Engineer: The binder covers a surface of helices and loops, where acidic side chains lie beside exposed hydrophobic ones. The target is a gamma-glutamylcyclotransferase family protein from Azospirillum humicireducens, possibly just one domain of it, and the binder is a 63-residue minibinder.

Target sequence: MPLLKRMPKKDSGMLFVYGSLRRGFHNHSYLQGTRFFGEGRTRPEFDLVDLGDFPAMVRPGRFHVQGEIYQVNRRTLDEVDLVEGNGIFYERIAEMIFTRTGEVECWLYVLIEPDTGSKPIAPLPDGVTKIWRRR

Starting binder: MREEKYRLILRAQVRSALQHPPDSEDFAIAYRRFAYIAKKFGLNEEEAAELFLEYLEEIREEQ

In silico complex, binder last:
């Protein structure tokens, strides 16, 4: 069975969230009622920066970014696209996310234009993974 | 055209802020995000604050 051709645009998909949409952050309510799939991290091709107490994933970079994966329907994805400013502020892209049970293809948001005013985020003790934290 | 797209995005940030009490940290973070995006669209701080209030009033009138 060819897995690479499984999905035209559908009513569901996997969304990787790493900032404001994560559990305990100010926009998590947009994921209310969705199924939490698990935790995961990106390939080490990104960076994570602080834009003023909310983060942005940028590329290119040399870090894995840690986050959470939720199964979302089209309605939820459309609402998230709007609050994330897809196509203007962030760009929604598809990426393979490493989880405990294997790789999962997910939607995620990256910043379209890097900001010179961003602040660095210290990696985790492994030196290669970044995660957004309160404060 | 372009204006309509950014209006929808900025308005969504106002709805995000309104999920939280106005004196809360999460409201302040949501407002900073609104202002950040507004600046990308060419608004200064005063213009962004005025637009925030305009959208707030519009959202209240829909209810």
């Amino acid at each position: 069975m060819p897995l690479l051709k499984r999905m035209p645009k559908k009513d569901s998909g996997m969304l990787f969230v790493y900032g404001s949409l994560r559990r305990g952050f100010h926009n998590h309510s947009y994921l209310q009622g969705t199924r939490f799939f698990g935790e995961g991290r990106t390939r080490p091709e990104f960076d994570l920066v602080d834009l003023g107490d909310f983060p942005a994933m940028v590329r290119p970079g040399r870090f894995h970014v840690q986050g959470e994966i939720y199964q979302v329907n089209r309605r939820t994805l459309d609402e998230v696209d709007l609050v994330e400013g897809n196509g203007i502020f962030y760009e929604r892209i598809a990426e393979m996310i490493f989880t405990r049970t294997g790789e999962v293809e997910c939607w995620l948001y990256v910043l379209i234009e890097p900001d010179t005013g961003s602040k660095p985020i210290a990696p985790l003790p492994d030196g290669v993974t970044k995660i957004w934290r309160r404060r | 055209m372009r204006e309509e797209k950014y209006r929808l995005i900025l308005r969504a940030q106002v709805r995000s802020a309104l999920q939280h009490p106005p004196d809360s940290e999460d409201f302040a973070i949501a407002y900073r995000r609104f202002a950040y995006i507004a600046k990308k669209f060419g608004l200064n701080e005063e213009e962004a604050a005025e637009l925030f209030l305009e959208y707030l009033e519009e959202i209240r009138e829909e209810q």

Analyst: All structures and binding outcomes here are computed predictions, with nothing measured in an assay. The binder meets the target mainly through its first two helices. Each candidate is compared with its parent, the best design so far.

Engineer: The first candidate carries Met1Val, Gln13Asn, Gln19Arg and Glu57Lys. Gln13 hydrogen-bonds to the target's Val83 backbone and Gln19 to its Ser29; the other two lack steady contacts. Does it outperform the parent?

Analyst: No, they are predicted to bind alike, so the parent stays. Asn13 and Arg19 preserve those bonds, and Arg19 also reaches target Tyr30 and forms a salt bridge with Glu79, without a net gain for the set.

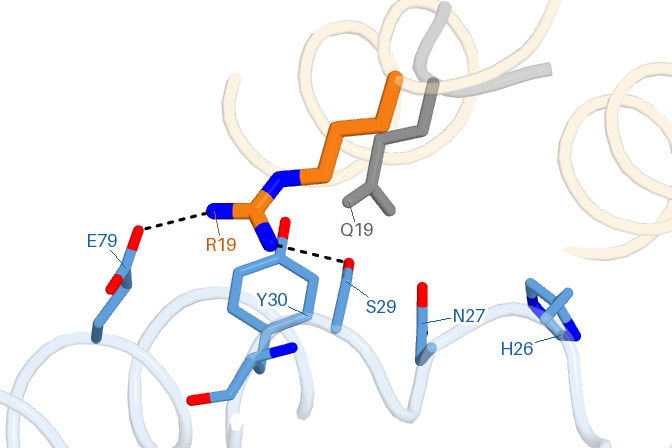
Gln19Arg near target Ser29, Tyr30 and Glu79, with the old side chain gray, the new one orange and target residues blue. The close-ups each come from a single predicted structure, whose polar contacts are dashed; the text goes by what most predictions agree on, which may be fewer bonds.

Engineer: Next are Lys5Ile, Gln19Trp, Glu25Trp and Ala30Leu. On the target, Lys5 rests against Ile88, Gln19 bonds to Ser29, Glu25 grazes Arg134 and Ala30 grazes His26. What happens to complex formation?

Analyst: It is predicted to be strongly disfavoured. Trp19 lies against target Ser29 and Tyr30 without the hydrogen bond, Trp25 makes little contact, and Leu30 presses on His26. Added bulk may suit this polar area poorly, but no mutation is isolated.

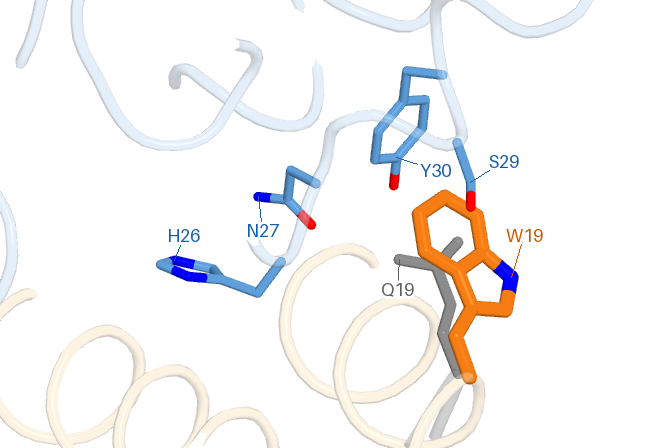
Gln19Trp beside target Ser29 and Tyr30.

Engineer: Take Arg33Gln alone, in the second helix. Arg33 lies against target Phe54, bonds to the Val83 backbone and forms a salt bridge with Glu84. Does this gain binding?

Analyst: No, it loses predicted binding. Gln33 keeps Phe54 and bonds to target His26 and Asn27 instead. Shorter and uncharged, it gives up the Val83 and Glu84 interactions, which probably matter more.

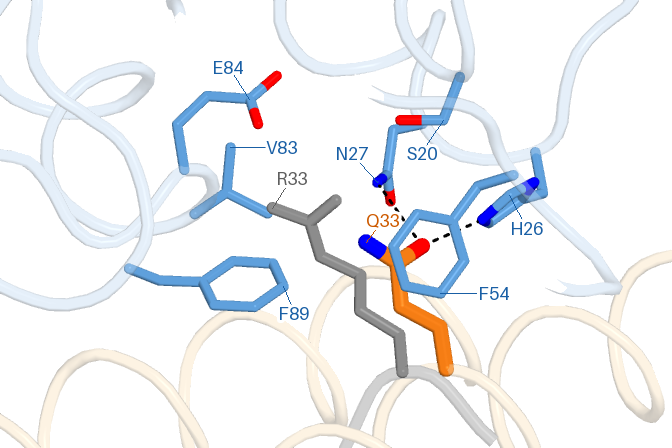
Arg33Gln among target His26, Asn27, Phe54, Val83 and Glu84.

Engineer: Now Lys5Gln, Glu25Asp, Arg32Pro and Arg33Glu. Arg32 bonds to the target's Gly52 backbone and pairs with Asp53, while the others meet Ile88, Arg134 and the Glu84 area as described. Does this beat the parent?

Analyst: No, it is predicted to do far worse, with no reliable placement on the target from which to read contacts. Proline may disrupt the helix, and Glu33 would bring negative charge toward target Glu84.

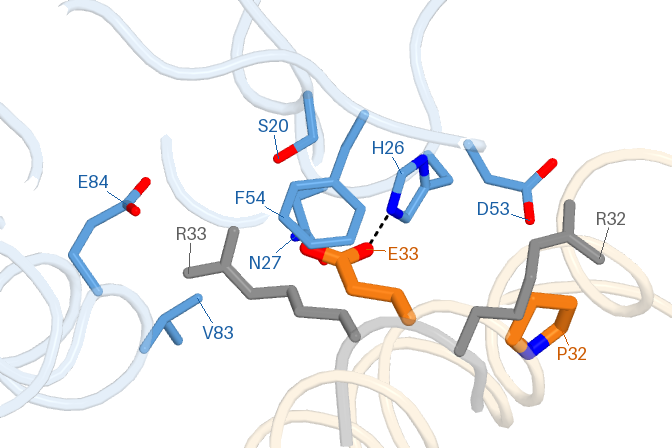
Arg33Glu and Arg32Pro with target Asp53, Phe54 and Glu84.

Engineer: Consider Arg2Asp, Gln19Arg, Phe41Tyr and Asn44Thr. Gln19 bonds to target Ser29 and Phe41 touches Ile88; the other two have no lasting partner. How does the complex respond?

Analyst: Its formation is predicted to be essentially unaffected. Arg19 keeps Ser29 and adds Tyr30, while Tyr41 bonds to the target backbone at Ile88 and Phe89. Extra contacts need not add up to an advantage.

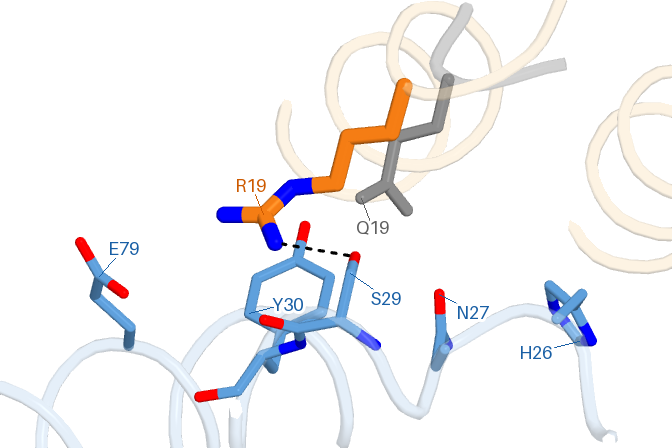
Gln19Arg near target Ser29, Tyr30 and Glu79.

Engineer: Arg32Tyr alone replaces the arginine that engages target Gly52 and Asp53. Is it a gain-of-binding variant?

Analyst: Yes, it gains predicted binding and becomes the parent. Tyr32 lies along the target loop from Leu51 to Phe54 and bonds to the Leu51 backbone. The ring's broad coverage seems worth more than the lost salt bridge.

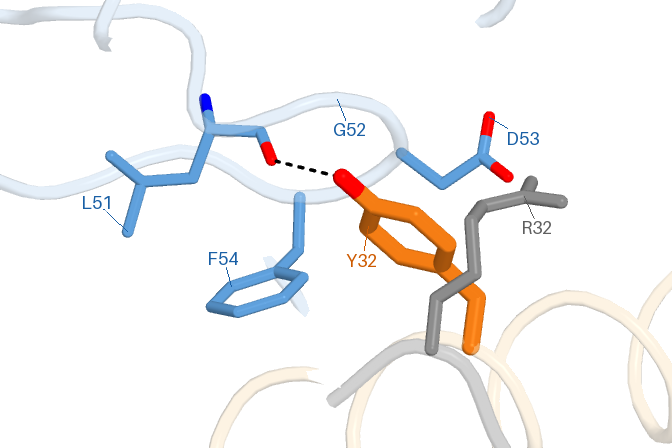
Arg32Tyr against target Leu51, Gly52, Asp53 and Phe54.

Engineer: On this parent, Arg33Gln again replaces the partner of target Phe54, Val83 and Glu84. Does it come out ahead?

Analyst: No, it underperforms in the prediction. Gln33 again turns to target His26 and Asn27, and neighbouring Tyr32 apparently cannot compensate for the missing charge pair.

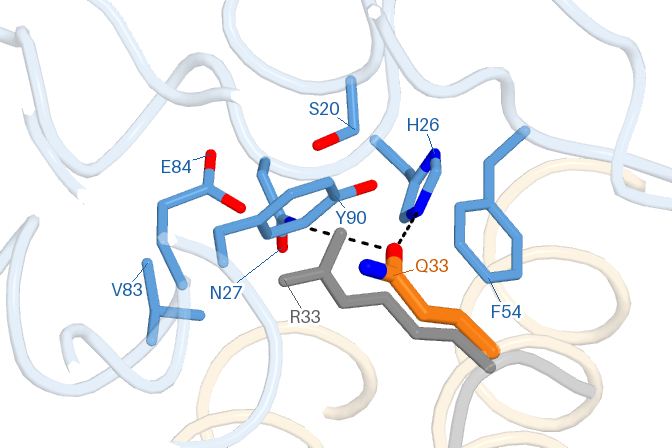
Arg33Gln with target His26, Asn27, Val83 and Glu84.

Engineer: Next come Tyr6Met, Arg15Tyr, Glu25Asp and Ala30Asn. In this parent, Tyr6 touches target Ile88 and Glu25 pairs with Arg134, while Arg15 skims Tyr30 and Ala30 skims His26. What is the effect on complex formation?

Analyst: It is predicted to be heavily disfavoured. Met6 and Asp25 lose their partners, and Tyr15 and Asn30 add little. Bonds to target Asn27 and Ser29 also disappear, suggesting a wider shift in fit.

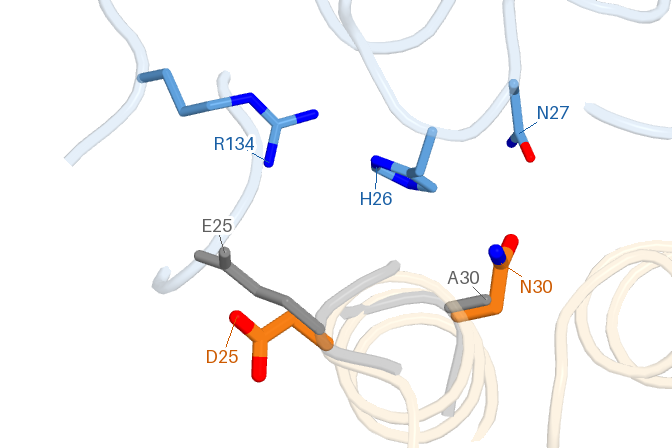
Ala30Asn and Glu25Asp with target His26, Asn27 and Arg134.

Engineer: Ile29Ala changes a side chain sitting against target His26 and Asp53. Does it gain binding?

Analyst: No, the predicted loss is large. Ala29 still touches both, but binder Glu25 loses Arg134 and Tyr32 loses Leu51. Isoleucine's bulk probably fills space that helps seat the second helix.

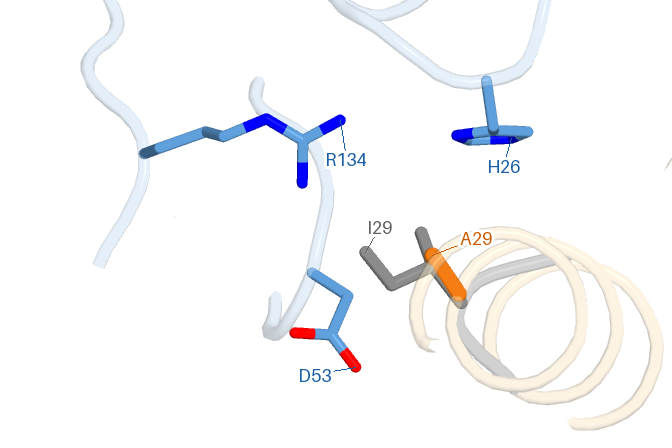
Ile29Ala near target His26, Asp53 and Arg134.

Engineer: Now Arg2Asp, Leu8Ala, Ile9Val and Gln19Arg. Arg2 has no steady partner, Leu8 brushes target Leu82, Ile9 meets Gly85 and Ile88, and Gln19 bonds to Ser29. Does this outperform the parent?

Analyst: Yes, it is predicted to, and all four mutations carry forward. Ala8 and Val9 retain the old contacts. Arg19 bonds to the side chain and backbone of target Ser29, lies against Tyr30 and pairs with Glu79. That may help, but Arg19 also appears in two neutral candidates, so the credit belongs to the combination.

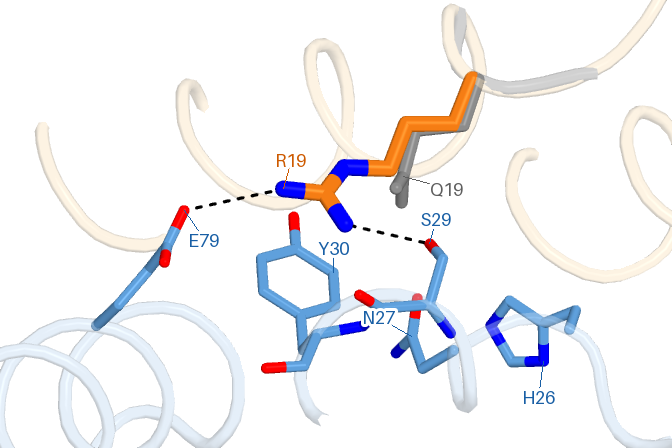
Gln19Arg with target Ser29, Tyr30 and Glu79.

Engineer: Take Ala12Gly, Gln13Asn, Arg33Lys and Tyr36Arg. Ala12 touches target Leu82, Gln13 and Arg33 bond to Val83, and Arg33 also pairs with Glu84. Tyr36 contacts Leu51, Phe54 and Phe89 and bonds to Asp115. How does complex formation fare?

Analyst: It is predicted to suffer greatly. Asn13 and Lys33 preserve the old interactions, but Gly12 makes only faint contact, and Arg36 pairs with target Asp115 while losing Phe89. Reduced aromatic packing and a helix loosened by glycine are both plausible causes.

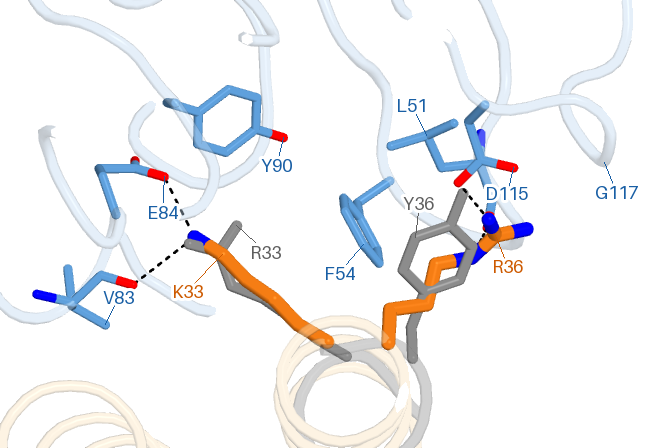
Arg33Lys and Tyr36Arg with target Leu51, Phe54, Glu84 and Asp115.

Engineer: What about Glu25Gln, Ala30Leu, Arg33Tyr and Phe41Tyr? The old residues respectively meet target Arg134, His26 lightly, the Glu84 area and Ile88. Is binding gained?

Analyst: No, predicted binding falls sharply. Tyr33 nestles among target Phe54, Phe89 and Tyr90 but abandons Val83 and Glu84, and Gln25 loses Arg134. New contacts from Leu30 and Tyr41 do not rescue it. Losing the charge at 33 is a likely contributor.

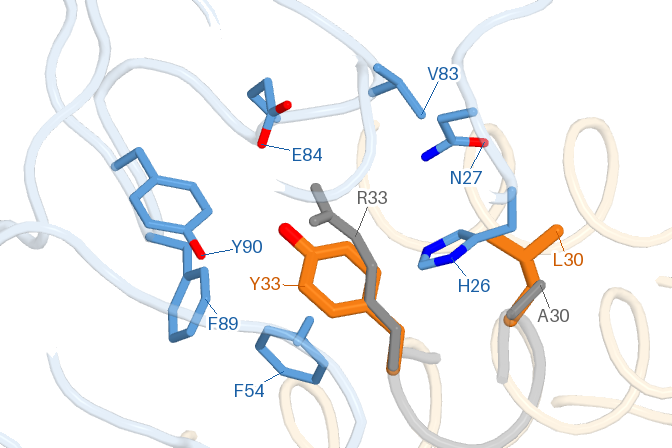
Arg33Tyr and Ala30Leu with target His26, Phe54, Glu84, Phe89 and Tyr90.

Engineer: Next are Ala8Val, Gln13Ser, Ser16Glu and Arg19Met. Ala8 brushes target Leu82, Gln13 bonds to Val83, Ser16 meets Asn27 and Tyr30, and Arg19 spans Ser29, Tyr30 and Glu79. Does this surpass the parent?

Analyst: No, it is predicted to fall far behind. Ser13 no longer reaches Val83, and Met19 keeps only Tyr30. Glu16 bonds to target His26 and Asn27, but probably cannot offset the lost polar links.

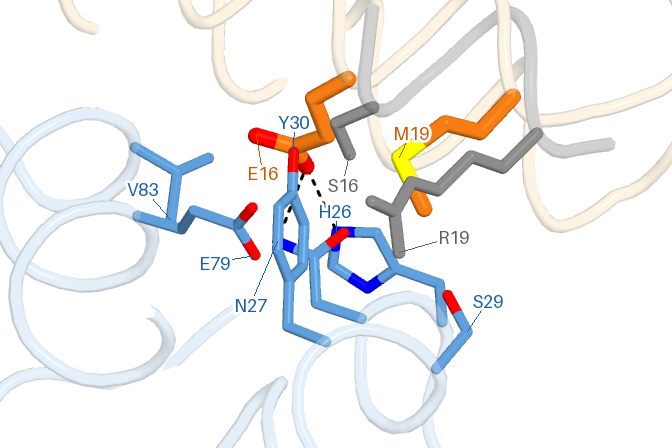
Ser16Glu and Arg19Met with target His26, Asn27, Ser29, Tyr30 and Glu79.

Engineer: Consider Arg19Ile, Glu25Asp, Arg33Tyr and Tyr36His. The first three pair with target Glu79, Arg134 and Glu84, and Tyr36 covers Leu51, Phe54 and Phe89. What follows for the complex?

Analyst: Its formation is predicted to be much less favourable. Those salt bridges all vanish, although Tyr33 hydrogen-bonds to Glu84, and His36 loses Leu51. Charge pairing and packing may both contribute.

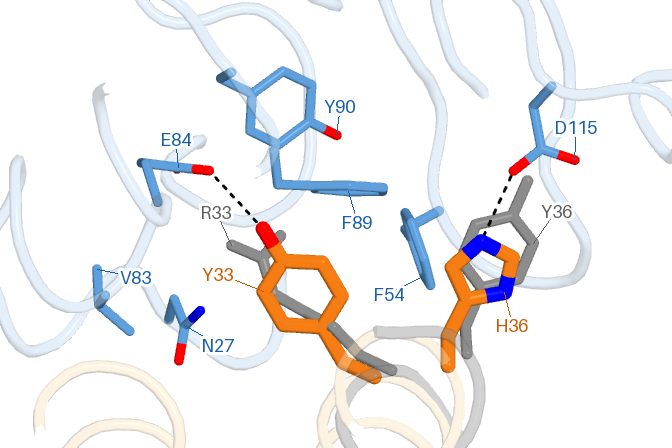
Arg33Tyr and Tyr36His with target Phe54, Glu84, Phe89 and Asp115.

Engineer: Now Ala12Lys, His20Ile, Ala30Leu and Ile37Leu. Ala12 touches target Leu82, His20 lies against His26 and bonds to its backbone, Ala30 skims His26, and Ile37 meets Phe89. Does this count as a binding gain?

Analyst: No, a large loss is predicted. Lys12 pairs with target Glu79 and Leu37 keeps Phe89, but Ile20 loses the backbone bond. Leu30 presses on His26 while binder Ile29 loses it, suggesting a disturbed fit around that histidine.

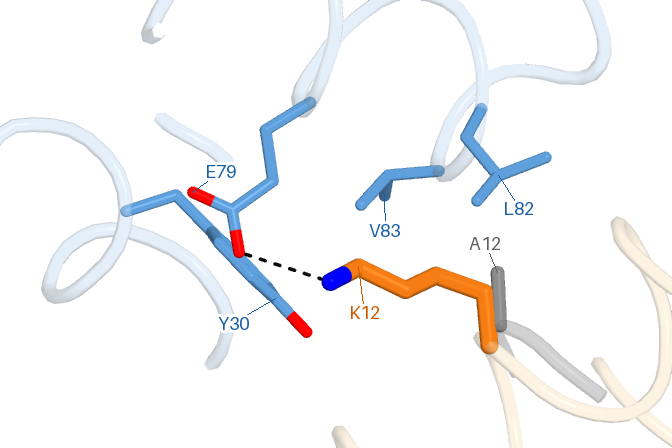
Ala12Lys among target Tyr30, Glu79, Leu82 and Val83.

Engineer: Glu4Asp changes a first-helix residue with no steady target contact. Does it outperform the parent?

Analyst: No, they perform alike in the prediction, and the parent stays. Asp4 keeps the charge and likewise has no partner, so there is probably little for the target to sense.

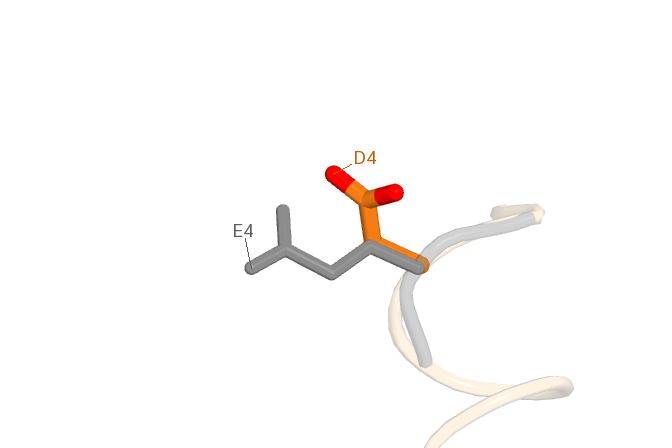
Glu4Asp, with no target residue close enough to be drawn.

Engineer: With Arg19 now present, Arg33Gln again alters the residue engaging target Phe54, Val83 and Glu84. What happens to complex formation?

Analyst: It is predicted to be disfavoured. Gln33 keeps Phe54 and bonds to His26, losing Val83 and Glu84. The same result on three parents argues that arginine's reach and charge matter here.

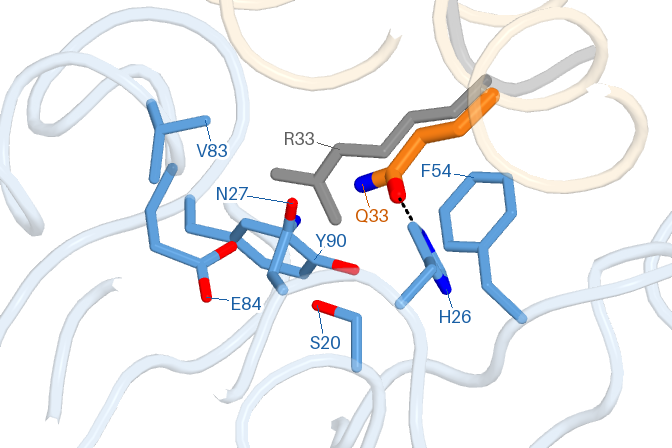
Arg33Gln with target His26, Phe54, Val83 and Glu84.

Engineer: Asp26Lys reverses a charge that lies against target His26 and pairs with Arg134. Does it gain binding?

Analyst: No, predicted binding is neutral, so it is not adopted. Lys26 still touches His26, but neither it nor binder Glu25 pairs with Arg134. Those salt bridges seem to contribute little, which makes Glu25 a weak explanation for earlier losses.

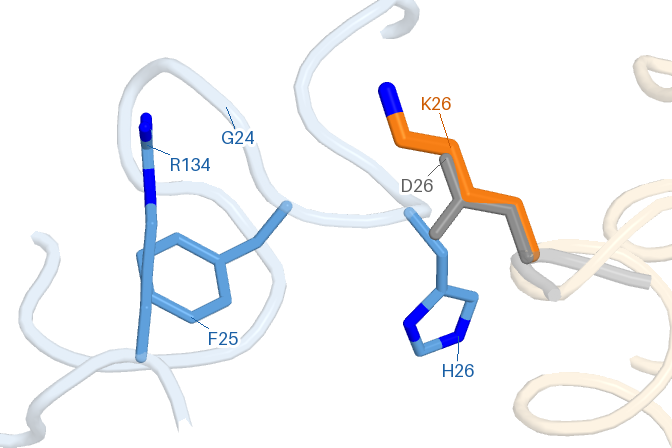
Asp26Lys near target His26 and Arg134.

Engineer: Take Arg15Val, Arg19Met, Arg33Lys and Tyr36Asn. Arg15 skims target Tyr30, Arg19 and Arg33 pair with Glu79 and Glu84, and Tyr36 engages Leu51, Phe54, Phe89 and Asp115. Does this beat the parent?

Analyst: No, it is predicted to bind far worse. Lys33 keeps its salt bridge, but Met19 retains only Tyr30 and Asn36 scarcely reaches Leu51. Binder Tyr32 also loses Leu51 and Asp53, as in the other candidates replacing Tyr36, so the two tyrosines may support each other.

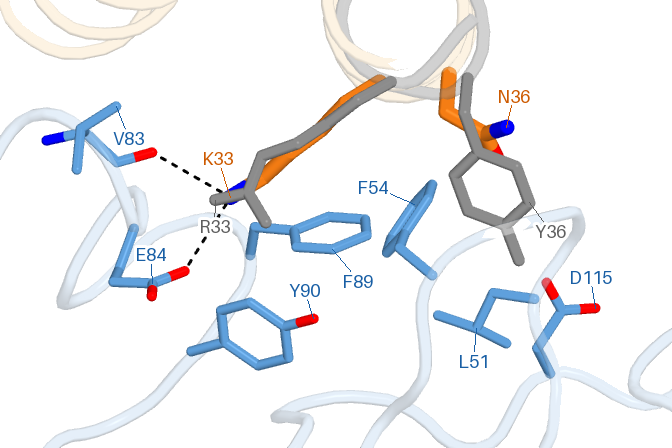
Arg33Lys and Tyr36Asn with target Leu51, Phe54, Glu84, Phe89 and Asp115.

Engineer: Which design is best overall?

Analyst: The one carrying Arg2Asp, Leu8Ala, Ile9Val, Gln19Arg and Arg32Tyr. It is predicted to bind far better than the start, with a confidently modelled interface.

Final binder: MDEEKYRAVLRAQVRSALRHPPDSEDFAIAYYRFAYIAKKFGLNEEEAAELFLEYLEEIREEQ

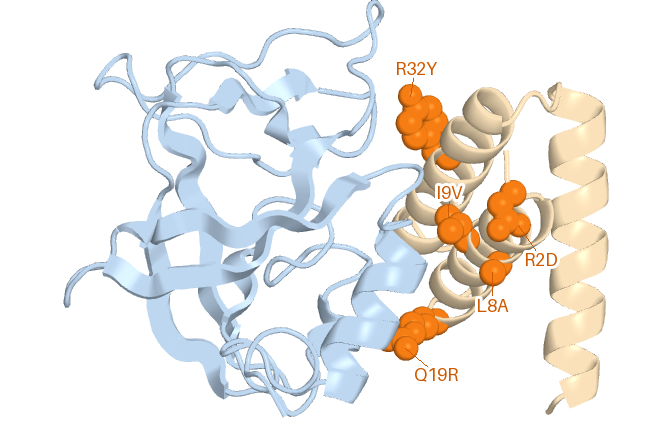
The whole final complex, with the target pale blue, the binder pale orange and side chains that differ from the start as orange spheres.

Engineer: What does this target want from a binder?

Analyst: The predictions favour a second helix with bulky, hydrophobic Ile29 against target His26 and Asp53, aromatic Tyr32 along the Leu51 to Phe54 loop, and long, positive Arg33 reaching the Val83 backbone and Glu84. Single mutations support each of these.

With less certainty, since the evidence comes from combinations, they favour Tyr36 over the target's hydrophobic patch, Arg19 toward Ser29 and Glu79, small residues at binder positions 12 and 30, and hydrogen-bonding side chains at 13, 16 and 20. Binder Val9, Ile37 and Phe41 supply hydrophobic cover around target Ile88 and Phe89.

They argue against shrinking Ile29 or removing the charge at 33, and suggest caution with proline or glycine in the helices. Salt bridges to target Arg134 appear dispensable, so a contact's presence alone says little about its worth.